# Design review: an antibody Fv against an S4-like RNA binding protein

Target, an S4-like RNA binding protein from Acholeplasmataceae: MNQFIMNNEIMTLTQFLKVNDYINSGGEAKYFLKEYVVLVNGIVCDQRGKKLYPKDIVIVNNDEYILIYDQES

Starting Fv: VH: QITLKESGPTLVKPTQTLTLTCTFSGFSLSTSGVGVSWIRQPPGKALEWLASIWSSDKKFNNPSLKSRLTVTKDTSKNQVVLTMTNMDPVDTATYYCARPGGLDSETADKYVWGQGTLVTVSS VL: DIQMTQSPSSLSTSVGDRVTITCRASQGISINLAWYQQKPGKAPKLLIYAASSLQSGVASRFSGSGSGTDFTFTISSLQPEDVATYFCQQFYNGLLTFGQGTKLEIK

In silico complex, binder last:
Amino acid sequence: MNQFIMNNEIMTLTQFLKVNDYINSGGEAKYFLKEYVVLVNGIVCDQRGKKLYPKDIVIVNNDEYILIYDQES
Amino acid sequence: QITLKESGPTLVKPTQTLTLTCTFSGFSLSTSGVGVSWIRQPPGKALEWLASIWSSDKKFNNPSLKSRLTVTKDTSKNQVVLTMTNMDPVDTATYYCARPGGLDSETADKYVWGQGTLVTVSS
Amino acid sequence: DIQMTQSPSSLSTSVGDRVTITCRASQGISINLAWYQQKPGKAPKLLIYAASSLQSGVASRFSGSGSGTDFTFTISSLQPEDVATYFCQQFYNGLLTFGQGTKLEIK
């Protein structure tokens, strides 16, 4: 399981995908979510605006992340 | 209240194709993040997952059975259909449909099973 | 494919005893594991999700622990109504696998 440190208490799935280099721009998120398996807390997610919070578990195409909020950024 | 109910034939001959329908209420497959799973349990044996279909049209099949399984949905009828080809007596089991839950308290409460339907495969 | 190995296959013990059941995954699944109770003729009932989280409405005598490959389910003090078959279920990357089950009986 990979740890991902958030800069804020909330981020979108699009921001997560971009920061982790799955997509190059926010416009690509819809196509990425259509082509690849993404799960948020065990639920298949196709919403690019899905809000992610600390302690969420995100799986992107077999890569597993736990989101952690670090108040230093 | 979330409910699911399985329907279809209770007796199937070897080599025939089984078609089961899951009819559900209390949720819709038009809602993002909603799925339905098919699971079976042979008498006195372990549960075996067969397939899942999600509102996004993502489909997951048990790799050991994937050539035999087709899962489809009809969102307007609140139905999911499982088709399983080339039935054999070893496929005799109770077949369930269920709504899978997630890893948090908000989605775990939505992890509901149908009552199941026994399908017997014999000559 | 992820295989789930559950033990013991059956257990007979007394009211008030501590019951321990284990599941081992053939590869790491993090905390993507649930525990179910199934009574004869009934669909399974979820007791524990995310390896250790107690489902709403489930008695506090039930608990789960573990992560990665090794998981434990515990009944701290067995009650007569706990006679059932218990099994684990992994849910990892859209695929599901169940343990073989443990039939729990009272002496």

The site combined a target loop stretch, N41 to Q47, with helix residues around L33 and the strand residues L39, I57, I59 and E64. In the starting design, the heavy chain covered the loop, placing CDR-H2 aromatics against the hydrophobic target residues V37, I43 and V44. The light chain lay mainly over the strands.

Every structure and binding effect described here was computed, not measured. Residues are numbered sequentially along each chain, not by an antibody scheme.

## Round 1: heavy-chain S56→D and G102→P

Applied to the starting design, heavy-chain S56→D and G102→P were predicted to be about neutral for binding. Heavy-chain S56 had rested against target D46, and aspartate put a like charge beside it. Heavy-chain G102 had grazed target N41 and I43, while proline made no lasting contact. Any repulsion was apparently small or offset, and neither mutation was kept.

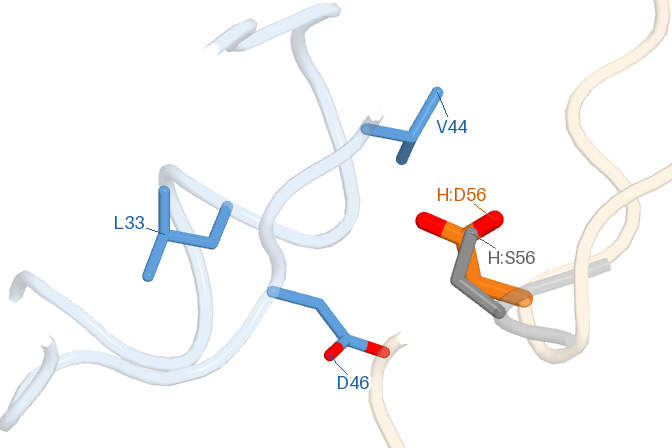
Heavy-chain S56→D is shown with the old side chain in gray, the new one in orange, and target L33, V44 and D46 in blue. In every panel, a dashed line is a polar contact in that particular model; a bond that most other predictions lack is treated as absent in the text.

## Round 2: heavy-chain W54→V and light-chain N93→S

With heavy-chain W54→V and light-chain N93→S, predicted binding went down relative to the starting design. Heavy-chain W54 had covered target I43 and V44, and light-chain N93 had hydrogen-bonded to target N62. The variant could not be placed reliably on the target. Both replacements were smaller, so either could have cost contact.

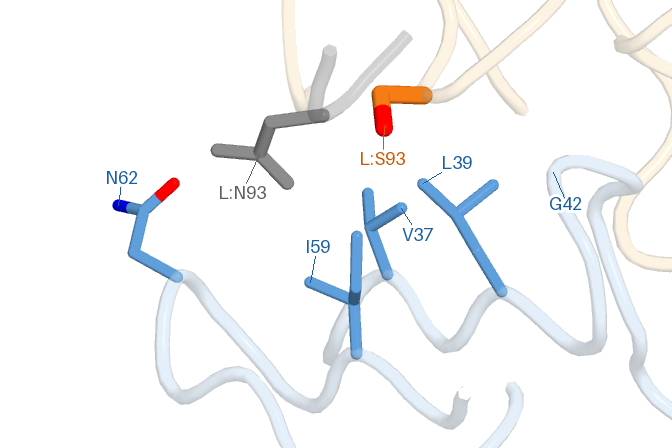
Light-chain N93→S is shown with target V37, L39, G42, I59 and N62.

## Round 3: heavy-chain K58→T and D104→E

Heavy-chain K58→T and D104→E were evaluated next, and gave a looser predicted binder than the start. Heavy-chain K58 had hydrogen-bonded to the backbone of target L33 and Y36 and leaned on V44, while heavy-chain D104 had hydrogen-bonded to target N41. The new contacts were uncertain. Threonine was probably too short to reach that backbone, though the longer glutamate may also have fitted poorly.

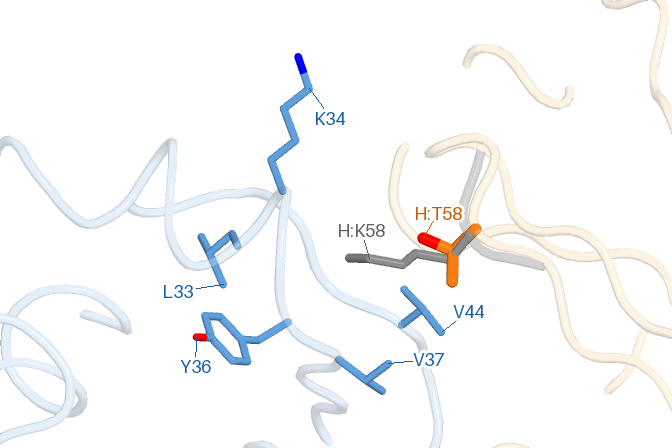
Heavy-chain K58→T is overlaid on the earlier design's pose, with target L33, K34, Y36, V37 and V44.

## Round 4: heavy-chain W54→I

Applied alone to the starting design, heavy-chain W54→I was predicted to disfavor binding. No dependable model of the complex emerged. Isoleucine preserved hydrophobic character but, like valine, lacked a broad, flat ring, which suggested that target I43 and V44 needed tryptophan's size and shape.

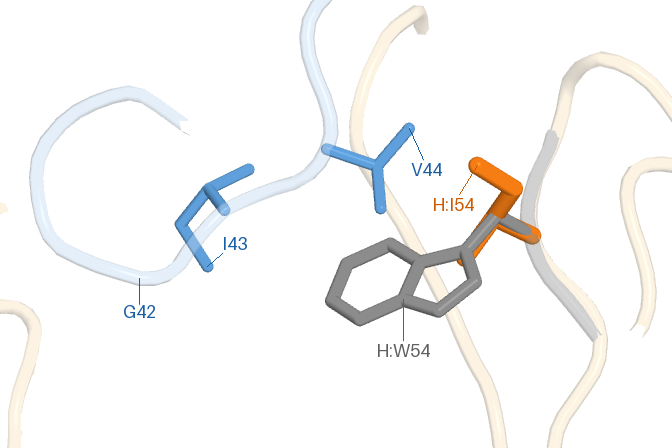
Heavy-chain W54→I is overlaid on the earlier design's pose, with target G42, I43 and V44.

## Round 5: heavy-chain G33→R and light-chain N93→T

Heavy-chain G33→R with light-chain N93→T lowered computed binding relative to the start. Heavy-chain G33 had only brushed target I43 and V44, and the variant's placement was unresolved. Arginine may have crowded that hydrophobic patch, or threonine may have missed the hydrogen bond from light-chain N93 to target N62.

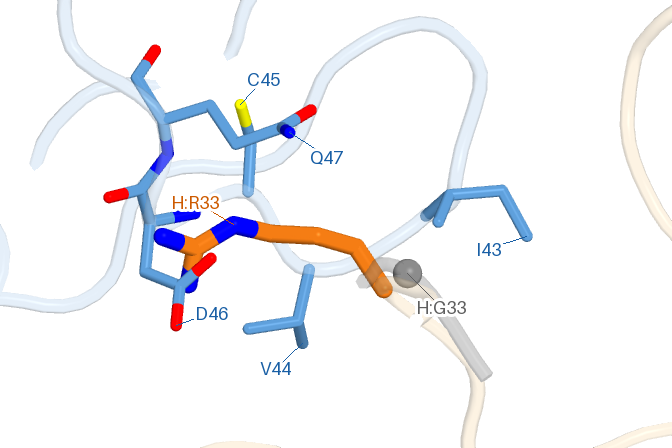
Heavy-chain G33→R is overlaid on the earlier design's pose, with target I43 through Q47.

## Round 6: light-chain G94→W

The next mutation was light-chain G94→W, and the resulting Fv was predicted to bind more loosely than the start. The glycine, in CDR-L3, had made glancing contact with target L39, and the variant had no trustworthy binding geometry. There may have been too little room for tryptophan, or the loop may have needed glycine's backbone freedom.

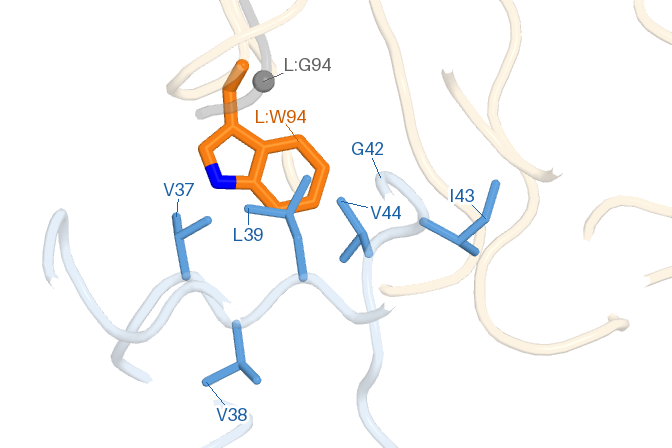
Light-chain G94→W is overlaid on the earlier design's pose, with target V37 through L39 and G42 through V44.

## Round 7: heavy-chain F60→I and L103→K

Applied to the start, still the best design so far, heavy-chain F60→I and L103→K disfavored modelled binding. Heavy-chain F60 had lain against target V37 and V44. Heavy-chain L103 had touched target N41 and I57, with a backbone-to-backbone hydrogen bond to N41. The new arrangement was uncertain, and either the lost ring or the added charge could have been responsible.

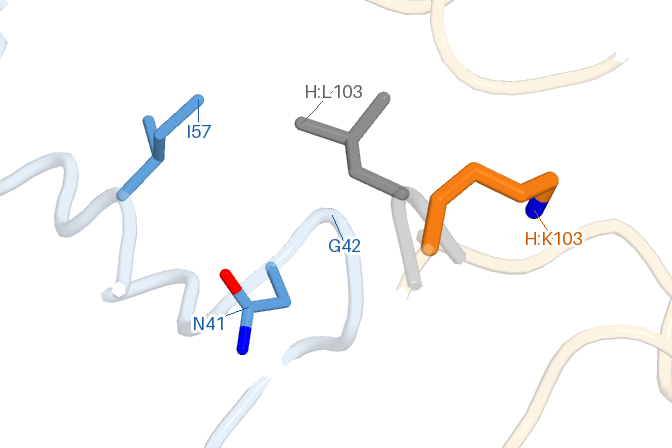
Heavy-chain L103→K is overlaid on the earlier design's pose, with target N41, G42 and I57.

## Round 8: heavy-chain G101→P and light-chain N32→S

With heavy-chain G101→P and light-chain N32→S, predicted binding rose above that of the start, and both were carried forward. Heavy-chain G101 had grazed target I43, and proline only grazed G42 and I43. Light-chain position 32 lost its faint contact with target E64, while light-chain Y92 gained packing against target M1. These small changes did not clearly explain the gain. Proline may have steadied CDR-H3, but neither mutation was tested alone.

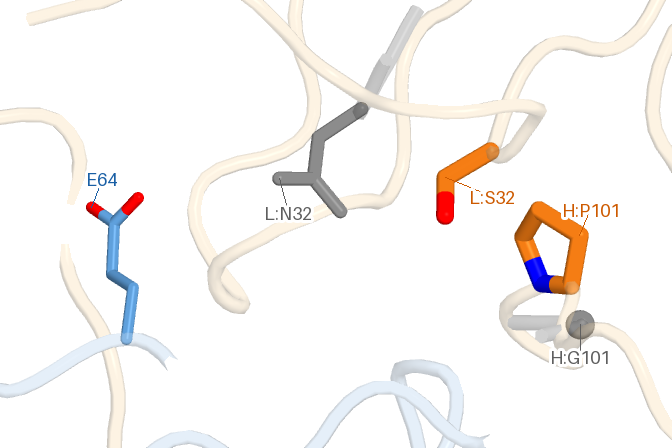
Heavy-chain G101→P and light-chain N32→S are shown with target E64.

## Round 9: heavy-chain S32→N

Heavy-chain S32→N gave an Fv expected to bind about as tightly as the best design so far, and was not kept. Serine had hydrogen-bonded to target D46 and rested on Q47, whereas asparagine retained only the Q47 contact. That hydrogen bond therefore seemed dispensable.

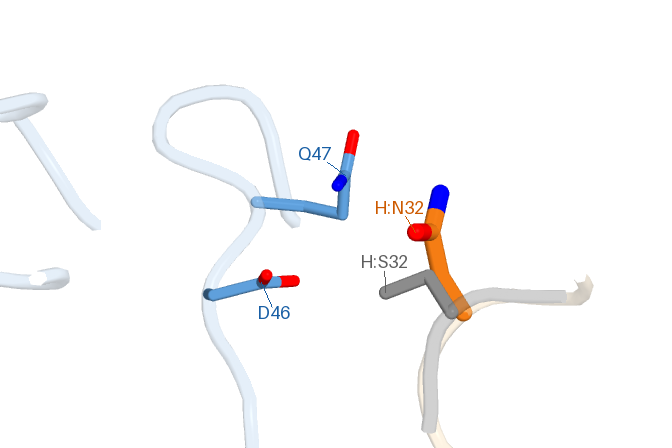
Heavy-chain S32→N is shown with target D46 and Q47.

## Round 10: light-chain F91→H

Applied to the best design so far, light-chain F91→H was predicted to disfavor binding strongly. By this stage the phenylalanine only skimmed target G42, and the variant could not be positioned with confidence. So slight a contact did not explain the loss. The nonpolar ring may have supported the Fv's own loops in a way that the more polar histidine could not.

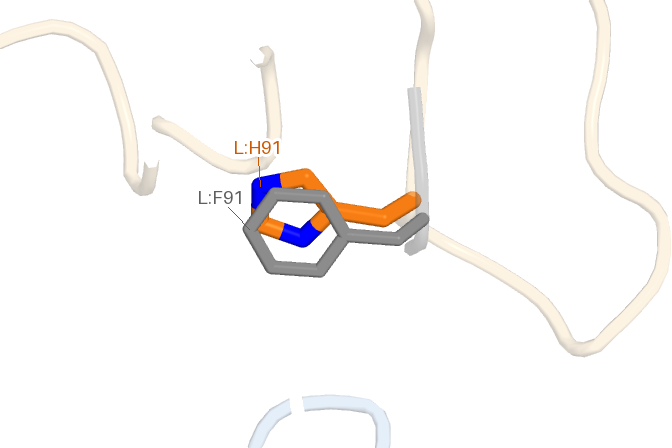
Light-chain F91→H is overlaid on the earlier design's pose, with no target residue near enough to draw.

## Round 11: heavy-chain S32→Y and L103→S

Heavy-chain S32→Y and L103→S sent computed binding far below that of the best design so far. Heavy-chain S32 had engaged target D46 and Q47, and heavy-chain L103 had held target N41 through packing and a backbone hydrogen bond. No reliable complex showed what replaced these contacts. Tyrosine may have been too bulky, or serine too small to cover N41.

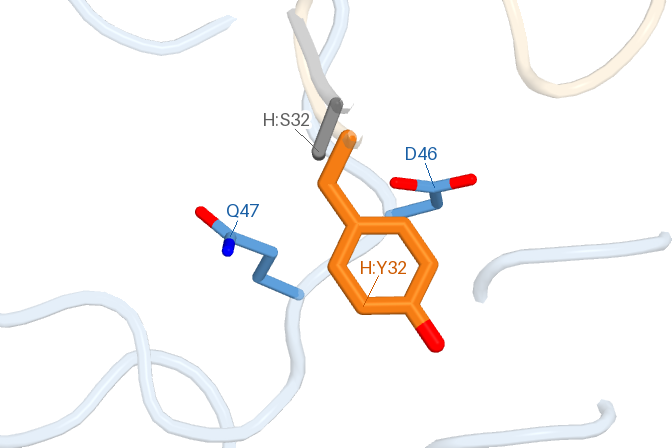
Heavy-chain S32→Y is shown with target D46 and Q47.

## Round 12: heavy-chain T107→Y and Y111→N

Heavy-chain T107→Y and Y111→N produced a far tighter predicted binder than the best design so far, and both were kept. Heavy-chain T107 had touched target I43 at the start but no longer did so steadily, whereas tyrosine packed against it. Heavy-chain position 111 had no stable target contact before or after. An aromatic ring over isoleucine was a plausible source of the gain, although an indirect contribution from Y111→N could not be excluded.

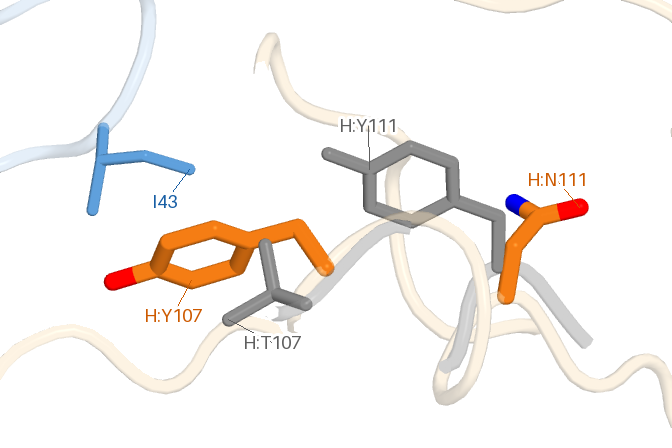
Heavy-chain T107→Y and Y111→N are shown with target I43.

## Round 13: light-chain S32→L

Applied to the best design so far, light-chain S32→L favored predicted binding and was carried forward. Serine had made no persistent contact, while leucine settled against target N41 and I57. The longer, nonpolar side chain probably filled a gap between the target's loop and strand.

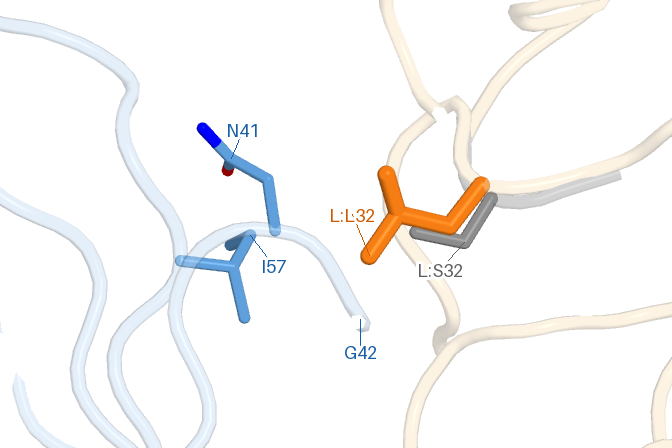
Light-chain S32→L is shown with target N41, G42 and I57.

## Round 14: heavy-chain G33→L and K58→R

With heavy-chain G33→L and K58→R, modelled binding fell far below that of the best design so far. Where glycine had brushed target I43 and V44, leucine met C45, Q47 and K50, and the Fv shifted. Arginine kept lysine's hydrogen bonds to the backbone of target L33 and Y36 and its contact with V44, but lost the bond to K34 and the packing on Y36 and V37.

Elsewhere, heavy-chain S32 let go of target D46 and Q47, and light-chain S30 left target I57. Heavy-chain L103 recovered a backbone hydrogen bond to target N41, which had lapsed by then, and gained contact with G42 and I57. Leucine may have pushed the Fv out of position, but its effect could not be separated from arginine's.

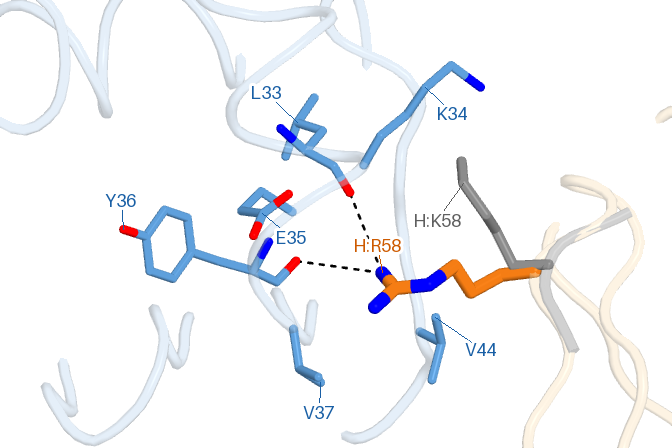
Heavy-chain K58→R is shown with the old binder overlaid on the new pose, beside target L33 through V37 and V44.

## Round 15: heavy-chain L103→N and light-chain Y92→M

Heavy-chain L103→N and light-chain Y92→M gave an Fv predicted to bind about as tightly as the best design so far, and were not kept. Asparagine rested on target N41 as leucine had. Methionine retained tyrosine's contacts with target M1 and I57 but lost I59 and E64, including the hydrogen bond to E64. Heavy-chain F60 gained contact with target L39, which may have helped compensate.

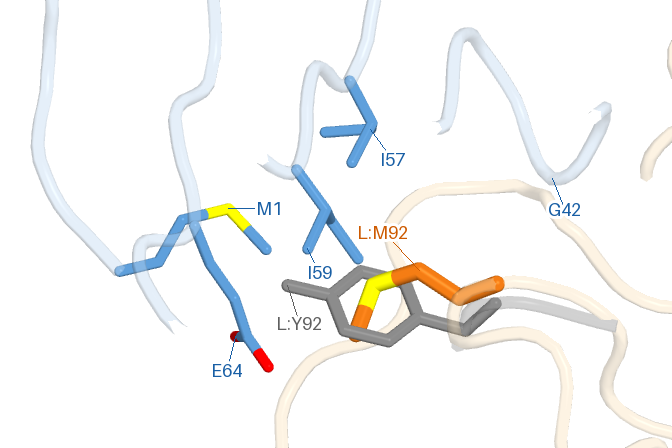
Light-chain Y92→M is shown with target M1, G42, I57, I59 and E64.

## The final design

The best design overall came from round 13 and was predicted to bind far better than the start. It carried heavy-chain G101→P, T107→Y and Y111→N, plus light-chain N32→L, reached by way of serine.

Final Fv: VH: QITLKESGPTLVKPTQTLTLTCTFSGFSLSTSGVGVSWIRQPPGKALEWLASIWSSDKKFNNPSLKSRLTVTKDTSKNQVVLTMTNMDPVDTATYYCARPPGLDSEYADKNVWGQGTLVTVSS VL: DIQMTQSPSSLSTSVGDRVTITCRASQGISILLAWYQQKPGKAPKLLIYAASSLQSGVASRFSGSGSGTDFTFTISSLQPEDVATYFCQQFYNGLLTFGQGTKLEIK

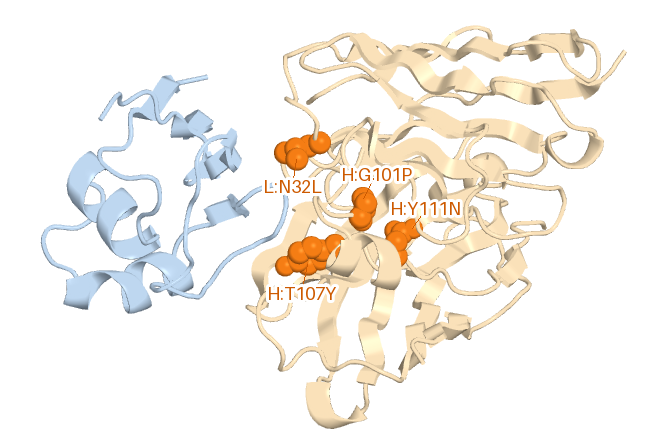
The whole final complex is shown with the target in pale blue, the binder in pale orange, and side chains that differ from the start as orange spheres.

## What this target wants from a binder

The predictions favored aromatic cover for target V37, I43 and V44, supplied in the confidently modelled final interface by heavy-chain W54, F60 and Y107. Beside them, the long side chain of heavy-chain K58 reached the backbone of target L33, K34 and Y36. On the strand side, the predictions favored a nonpolar leucine at light-chain position 32, against target N41 and I57, while light-chain Y92 spanned target M1, I57, I59 and E64. Light-chain F91 mattered despite little direct contact. Heavy-chain P101 and N111 belonged to favorable pairs, but their individual worth remained unknown.

There was more latitude around target D46, where heavy-chain position 32 accepted asparagine. Asparagine at heavy-chain position 103 and methionine at light-chain position 92 were also tolerated together.

The predictions argued most directly against a smaller branched residue at heavy-chain W54, histidine at light-chain F91 and tryptophan at light-chain G94. On the weaker evidence of paired mutations, they also discouraged enlarging heavy-chain G33 or replacing heavy-chain K58, F60 or D104, or light-chain N93.